The target is release factor glutamine methyltransferase from Bacillaceae.

Target sequence: MQPTFTTIREARHWASVFLQEHNRETRVADLLLEYYLGLTFAQLLAYERDPFPEEKKKGFVCSVRNHASTGVPVQHLIGHAHFYGRDFKVNADVLIPRPETEELVVGVKDWMRTYEITSPVIADIGTGSGVIAITLALETNAKVLAADVSNEALGVAQQNAQALAAEVEFRQGSYLEPFYDQQIDVLVSNPPYIAYKDKKEMDDTVLNFDPELALFAEEEGLAAYKAILNQLQEQPSLIAFEIGYNQGEAVKRLIEVRFPEAAVEVRQDINKKDRMVFATHQRFL

Starting binder sequence: MEFPFDHTEEEKELMLRYVERYSKIYGVSPESKKAKNFFKMLQLIYVLGYSIRDASEEATKVFR

The predicted pose of the binder on its target:
């Protein structure tokens, strides 16, 4: 317990110094303060001279010390992550949502607008915490189906859908196997795509706390894309994949081999790194 | 205490891409008052030492 701070400014300073001494990012202090105090960052600065609430002090100090010593992600400490303007429950059973994945959702929405598709059937493969499926269900008039091989991940996703009042049909299974009875208009997936050889280059906060099933794939990180494409009986109106920055040409080629007439585009994220592949059915061109 | 903003062209371009993404997520024009307020807040938080990415996240919380 750190009993010496009395104001929000002093708490922030203590946490920042403590995290820095343990080689952690000092932004975690601000994220924990936002959580424990129910304030935005701007409000933390505006009210920094106010007393720190005593009833919150123990929890805040314990969370700062736990992150410092173990590297446990702040999202696990607070139990949620932000995605597309909403809060989603997360824990060790699911990948913590990445900001880049929001661009996949934007891309699907833009595609629907461009081609005037209002009520497609969307399947989200490897749904994890449900962020893609739930967001698409809330942001569009789509019928949304979501699958994951992990029952634990589906438990988190179902809690998120209930909490956000999103209508999503969840099924357990490998890739497209749960959807043998469904017409799918839009296939969207952020599958595991990190090659096992690249494990050594990963931050300990990701490696130790995100599930390996959500991160790594066989065949140089391509196994999930191959499995999904092989299980498609016919080309959907849209295939939308998140990819690693160096996989664009490989994933594009996999789609072109499976669907030679598809219009396949590798798209960059906001930082000009290849991040997505969109394959539009040729009938829309 | 306000700080003057002095950004490279690369920083300005990246900030504008975050404004565009924000605008798409919240269904507003990039020239709307809401998007302009988001942009002002992003710049303020960036000047306070956050990366542009982290500043965008914090600004979104204010103007969601």
């Amino acid at each position: 317990m750190q009993p010496t701070f009395t104001t929000i400014r002093e708490a922030r300073h203590w946490a920042s110094v403590f995290l820095q001494e343990h080689n952690r990012e000092t932004r975690v202090a601000d994220l924990l303060l936002e959580y424990y105090l129910g304030l935005t960052f701007a409000q933390l600065l505006a009210y920094e001279r106010d007393p720190f609430p005593e009833e919150k002090k123990k929890g805040f100090v314990c969370s700062v010390r736990n992150h410092a010593s173990t590297g446990v992600p702040v999202q696990h400490l607070i139990g949620h992550a932000h995605f597309y303007g909403r809060d989603f429950k997360v824990n060790a059973d699911v990948l913590i949502p990445r900001p880049e994945t929001e661009e996949l959702v934007v891309g699907v929405k833009d595609w629907m607008r461009t081609y005037e598709i209002t009520s497609p059937v969307i399947a989200d493969i490897g749904t994890g915490s449900g962020v893609i499926a739930i967001t698409l269900a809330l942001e569009t008039n789509a019928k949304v189906l979501a699958a994951d091989v992990s029952n634990e991940a589906l438990g988190v996703a179902q809690q998120n859908a209930q909490a956000l009042a999103a209508e999503v049909e969840f099924r357990q299974g490998s890739y497209l196997e749960p959807f043998y009875d469904q017409q799918i208009d839009v296939l969207v997936s952020n599958p595991p795509y990190i090659a096992y050889k690249d494990k050594k280059e990963m931050d300990d906060t990701v490696l130790n706390f995100d599930p390996e099933l959500a991160l790594f794939a066989e065949e140089e990180g391509l196994a999930a894309y191959k499995a999904i494409l092989n299980q498609l009986q016919e080309q959907p109106s849209l295939i939308a994949f998140e990819i690693g920055y160096n996989q664009g040409e490989a994933v594009k080629r996999l789609i072109e081999v499976r669907f030679p007439e598809a219009a396949v585009e590798v798209r960059q994220d906001i930082n000009k790194k290849d991040r997505m592949v969109f394959a539009t059915h040729q009938r829309f061109l | 205490m306000e700080f003057p903003f002095d950004h490279t062209e690369e920083e300005k371009e990246l900030m504008l891409r975050y404004v565009e993404r924000y605008s798409k997520i919240y269904g507003v024009s990039p020239e709307s008052k809401k998007a302009k307020n988001f942009f002002k807040m992003l710049q303020l938080i960036y000047v306070l030492g956050y990366s542009i990415r982290d500043a965008s996240e914090e600004a979104t919380k204010v103007f969601r």

All structures and effects on binding described here are computed, and none is measured.

In the first step, predicted affinity after the binder edits Arg17Lys and Tyr50His stands below that of the parent, meaning the best design so far. In the parent, Arg17 in helix 1 hydrogen-bonds to the backbone of target Ile270 and lies against Ile270 and Lys272. The binder's loop residue Tyr50 rests on target Arg27 and Phe41 and hydrogen-bonds to Asp30. Shorter side chains may not reach these partners, but the variant cannot be placed reliably, and neither edit is tested alone.

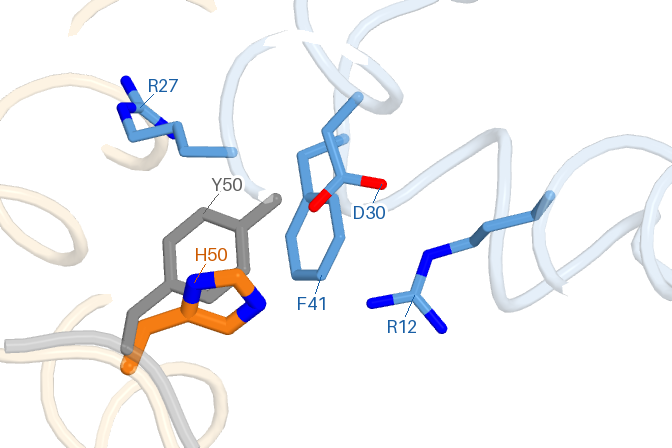
Tyr50His near target Arg12, Arg27, Asp30 and Phe41, with the old side chain in gray, the new one in orange and target residues in blue. The close-ups each come from a single predicted structure, whose polar contacts are dashed; only those that persist from model to model count as bonds in the text.

The next step, Glu13Gln with Ile25Trp, is flagged by the prediction as probably binding more loosely than the parent. Both positions lie in helix 1, where Glu13 forms a salt bridge with target Lys272 and Ile25 touches target Tyr84. Glutamine removes the charge, and tryptophan may be too bulky, although the modelled complex is too uncertain to confirm either explanation.

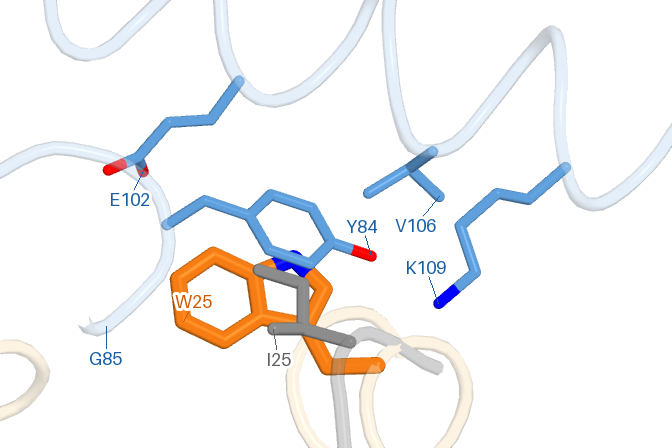
Ile25Trp beside target Tyr84, Gly85, Glu102, Val106 and Lys109.

If the binder is edited by Arg21Leu, it is predicted to bind much more strongly. Arg21, in helix 1, makes a salt bridge with target Glu103 and a hydrogen bond to the backbone of Pro99. Leucine gives up both but keeps the packing against target Glu103 and Ile270. A compact nonpolar side chain plausibly fits here without the cost of stripping water from a charge. This variant becomes the parent.

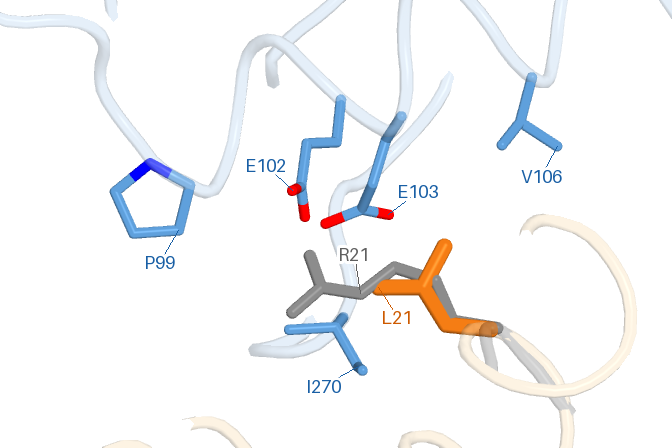
Arg21Leu among target Pro99, Glu102, Glu103, Val106 and Ile270.

Adding Glu13Gln and Arg17Phe is expected to make binding far weaker. Glutamine cannot keep the salt bridge to target Lys272, and the phenylalanine ring cannot donate a hydrogen bond to the backbone of target Ile270. These losses may outweigh relieving the like-charge pairing of binder Arg17 with target Lys272, but no dependable binding mode emerges to show it.

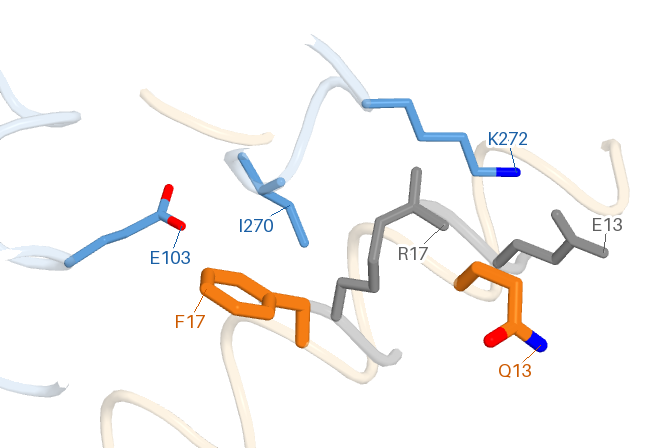
Arg17Phe and Glu13Gln near target Glu103, Ile270 and Lys272.

The predicted effect of Glu58Asp with Thr60Tyr, both in helix 3, is negative. Asp58 keeps the salt bridge to target Arg27 and stays near the like-charged Glu34, but loses the packing that glutamate makes against Arg27 and Phe41. Whereas Thr60 only grazes target His82, Tyr60 lies against His82, Tyr84 and Gly85 and hydrogen-bonds to the Gly85 backbone. The loss at position 58 may outweigh these additions, or the tyrosine may itself be costly.

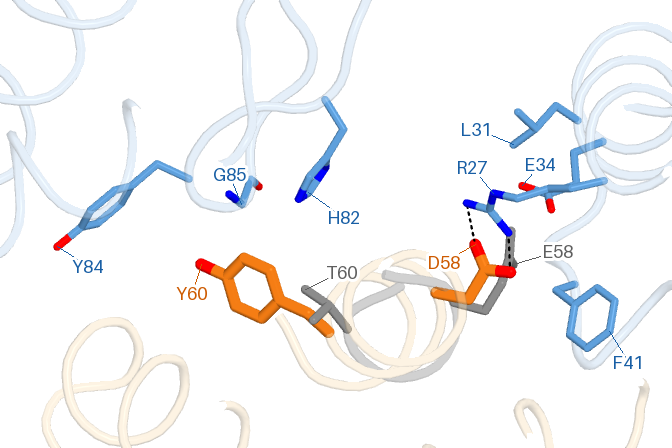
Glu58Asp and Thr60Tyr with target Arg27, Leu31, Glu34, Phe41, His82, Tyr84 and Gly85.

Computationally, the binder carrying Leu21Arg and Arg53Glu compares unfavorably with the parent. Restored Arg21 bonds to the target Pro99 backbone and forms salt bridges with Glu102 and Glu103. In helix 3, Glu53 touches target Pro99 as arginine does, but brings a negative charge near Glu100. The bridge from binder Glu13 to target Lys272 also disappears. The result agrees with the earlier preference for leucine at 21, though repulsion at 53 may contribute.

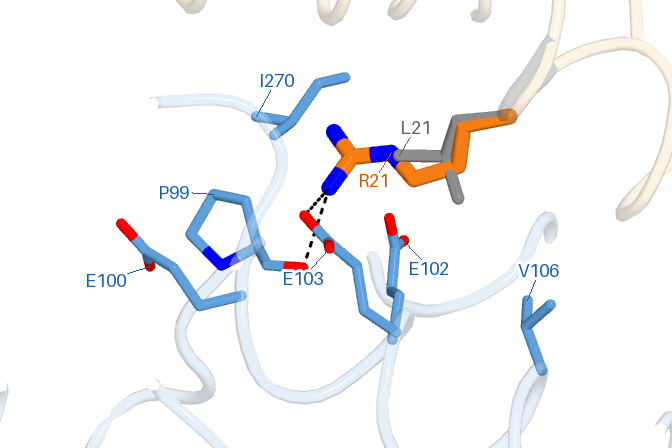
Leu21Arg among target Pro99, Glu100, Glu102, Glu103, Val106 and Ile270.

Expected affinity after Ile25Val falls below that of the parent. Ile25 now contacts both Tyr84 and Glu102 of the target, while valine, one carbon smaller, reaches only Tyr84. Binder Tyr26 gains contact with target Gly85, which apparently does not make up for the reduced packing.

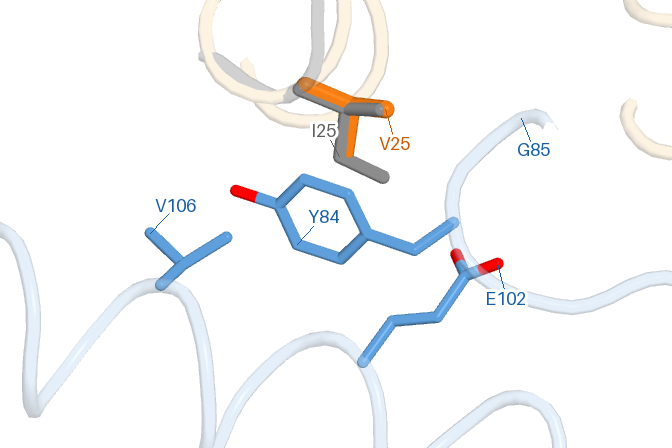
Ile25Val beside target Tyr84, Gly85, Glu102 and Val106.

The variant with Leu14Tyr and Tyr50Glu is predicted to bind less tightly than the parent. In helix 1, Tyr14 trades leucine's nonpolar contact with target Ile270 for packing and a hydrogen bond with Asn271. Glu50 merely brushes target Thr26, abandoning tyrosine's contacts with Arg27, Asp30 and Phe41. Binder Glu58 also stops packing against target Arg27. New contacts from binder Ile25 and Tyr26 seem insufficient to offset these losses.

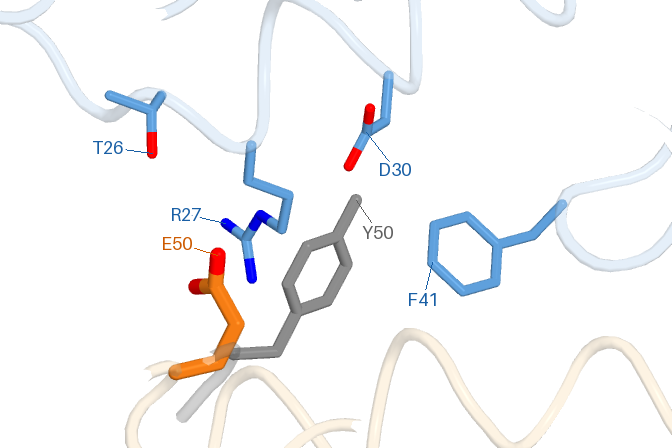
Tyr50Glu near target Thr26, Arg27, Asp30 and Phe41.

With Thr60Glu, the binder is predicted to hold the target more strongly. Threonine scarcely reaches target His82, a strand residue, whereas the longer glutamate lies against it and forms a hydrogen bond. Added reach and a good acceptor for the histidine likely explain the gain. The edit is carried forward.

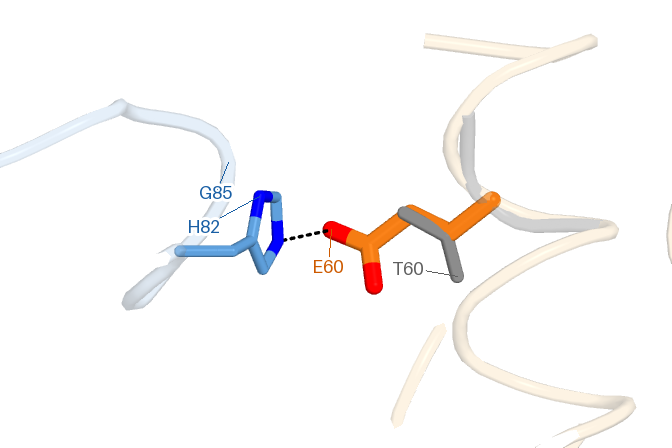
Thr60Glu beside target His82 and Gly85.

Introducing Leu14Met and Tyr50Trp is expected to weaken binding greatly. In the parent, Leu14 rests on target Ile270, and Tyr50 both packs on and hydrogen-bonds to target Asp30 while touching Arg27 and Phe41. Methionine is more flexible, and tryptophan is larger and lacks the hydroxyl. With no trustworthy placement of the variant, the cause remains open.

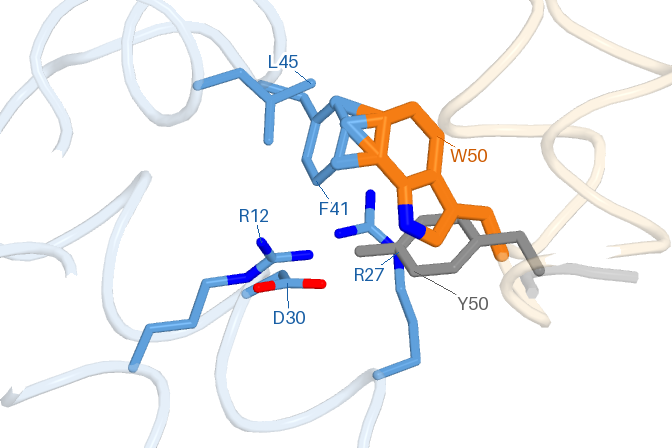
Tyr50Trp near target Arg12, Arg27, Asp30, Phe41 and Leu45.

The computed effect of Asp54Glu, in helix 3, is neutral. Both residues lie against target Arg27 and near the like-charged Glu25, but only aspartate forms a salt bridge with Arg27. Its loss may matter little because binder Glu57 and Glu58 also pair with that arginine. The parent keeps Asp54.

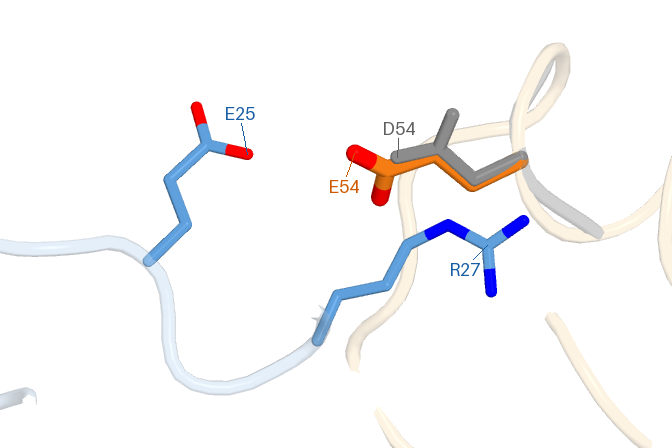
Asp54Glu with target Glu25 and Arg27.

In the model, the binder carrying Val47Lys and Lys61Ala compares favorably with the parent. Position 47, in helix 2, has no persistent target contact with either residue. Lys61, in helix 3, bridges to target Glu34 but sits near the positive Arg27, whereas alanine drops both interactions and touches Thr40. Binder Tyr26 and Tyr50 gain hydrogen bonds to target His82 and Arg12, respectively. Meanwhile, binder Tyr50 and Glu60 lose packing on target Arg27 and His82, and Glu60 nears the like-charged Glu102. Relieved repulsion at Arg27 may help, but neither edit can be credited alone. Both pass into the new parent.

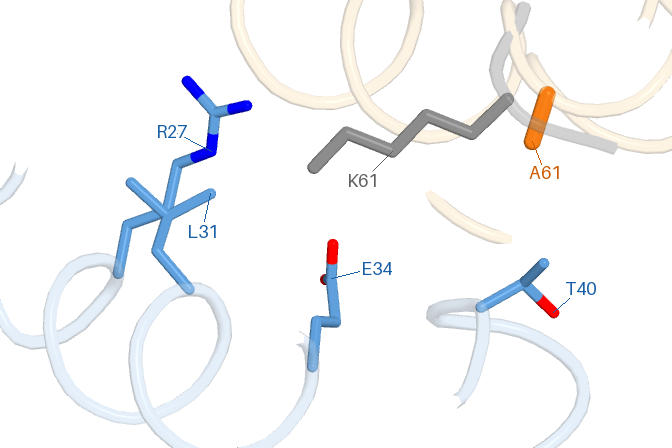
Lys61Ala near target Arg27, Leu31, Glu34 and Thr40.

Predicted affinity after Tyr18Pro stands far below that of the parent. Tyr18 lies against target Ile270, which proline hardly reaches. Binder Leu14 also loses Ile270, and binder Tyr26 loses its bond to target His82. Proline lacks a backbone amide hydrogen and probably distorts helix 1, a cost apparently unmet by new contacts from binder Glu57 and Arg64.

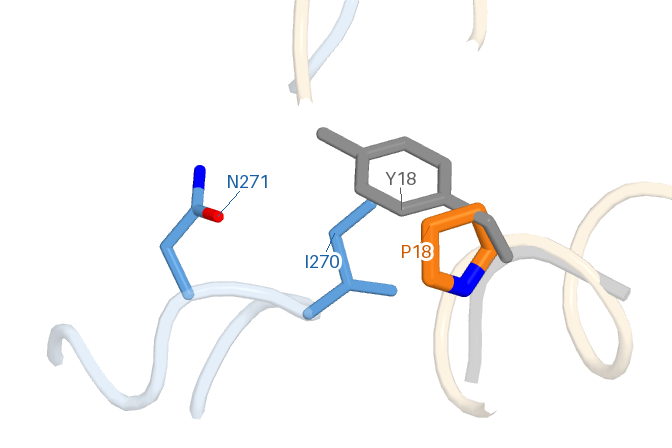
Tyr18Pro beside target Ile270 and Asn271.

Ile45Met, in helix 2, is flagged by the prediction as probably loosening the complex. Methionine still touches target Phe41, but binder Leu48 loses that ring, binder Met41 loses target Ala42, and the bond from binder Tyr26 to target His82 disappears. Binder Tyr50 and Arg64 each gain a contact. The branched isoleucine may hold the surrounding nonpolar patch together better.

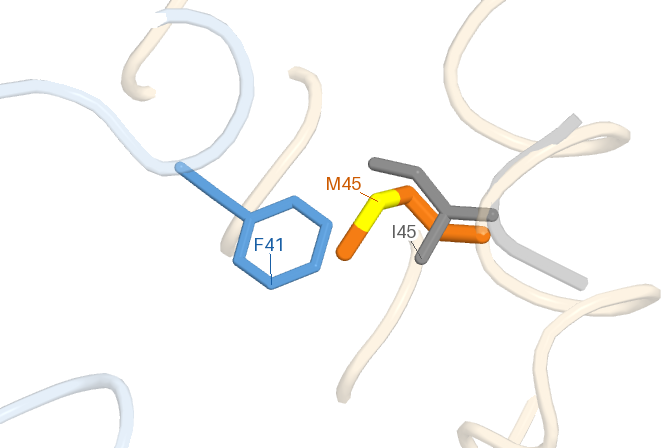
Ile45Met against target Phe41.

If edited by Glu13Asp and Ala61Phe, the binder is expected to bind about as strongly as the parent. Asp13 preserves the salt bridge with target Lys272, and Phe61 touches target Thr40 as alanine does. Binder Tyr50 regains contact with target Arg27. Both positions appear tolerant of these size changes, though opposing effects could cancel. Neither edit is kept.

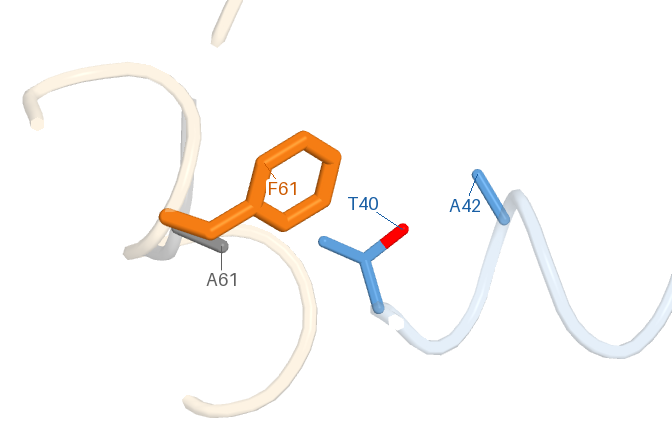
Ala61Phe beside target Thr40 and Ala42.

The best design carries Arg21Leu, Val47Lys, Thr60Glu and Lys61Ala. Its interface is modelled with confidence, and it is predicted to bind far better than the starting binder.

Final sequence: MEFPFDHTEEEKELMLRYVELYSKIYGVSPESKKAKNFFKMLQLIYKLGYSIRDASEEAEAVFR

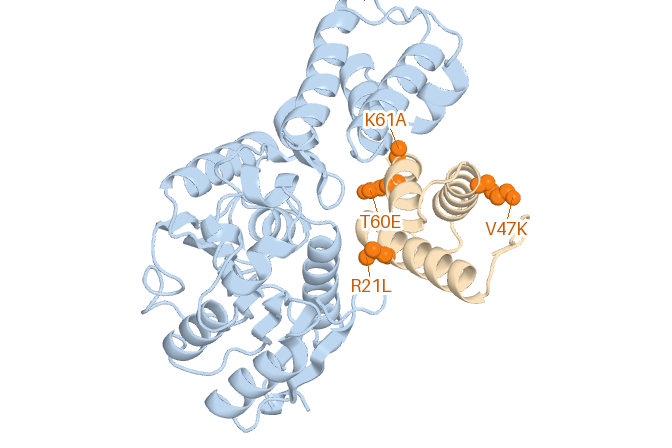
The whole final complex, with the target in pale blue, the binder in pale orange and side chains that differ from the start as orange spheres.

The predictions favor nonpolar packing around target Ile270, supplied by binder Leu14, Tyr18 and Leu21, with the clearest gain coming from leucine in place of arginine at 21. Nearby, they are consistent with keeping an acid at 13 for target Lys272 and Arg17 for the Ile270 backbone. They favor isoleucine at 25 against target Tyr84 and Glu102, and glutamate at 60 for target His82.

Around target Phe41, the preferred model uses binder Ile45, Leu48 and Tyr50, whose hydrogen bonds engage target Arg12 and Asp30. Acids at binder positions 54, 57 and 58 meet target Arg27, with an uncharged residue at 61 beside target Thr40.

The predictions disfavor proline at 18, valine at 25 and methionine at 45. Replacing Arg17 or Tyr50, neutralizing Glu13 and shortening Glu58 also look risky, although that evidence comes only from paired edits.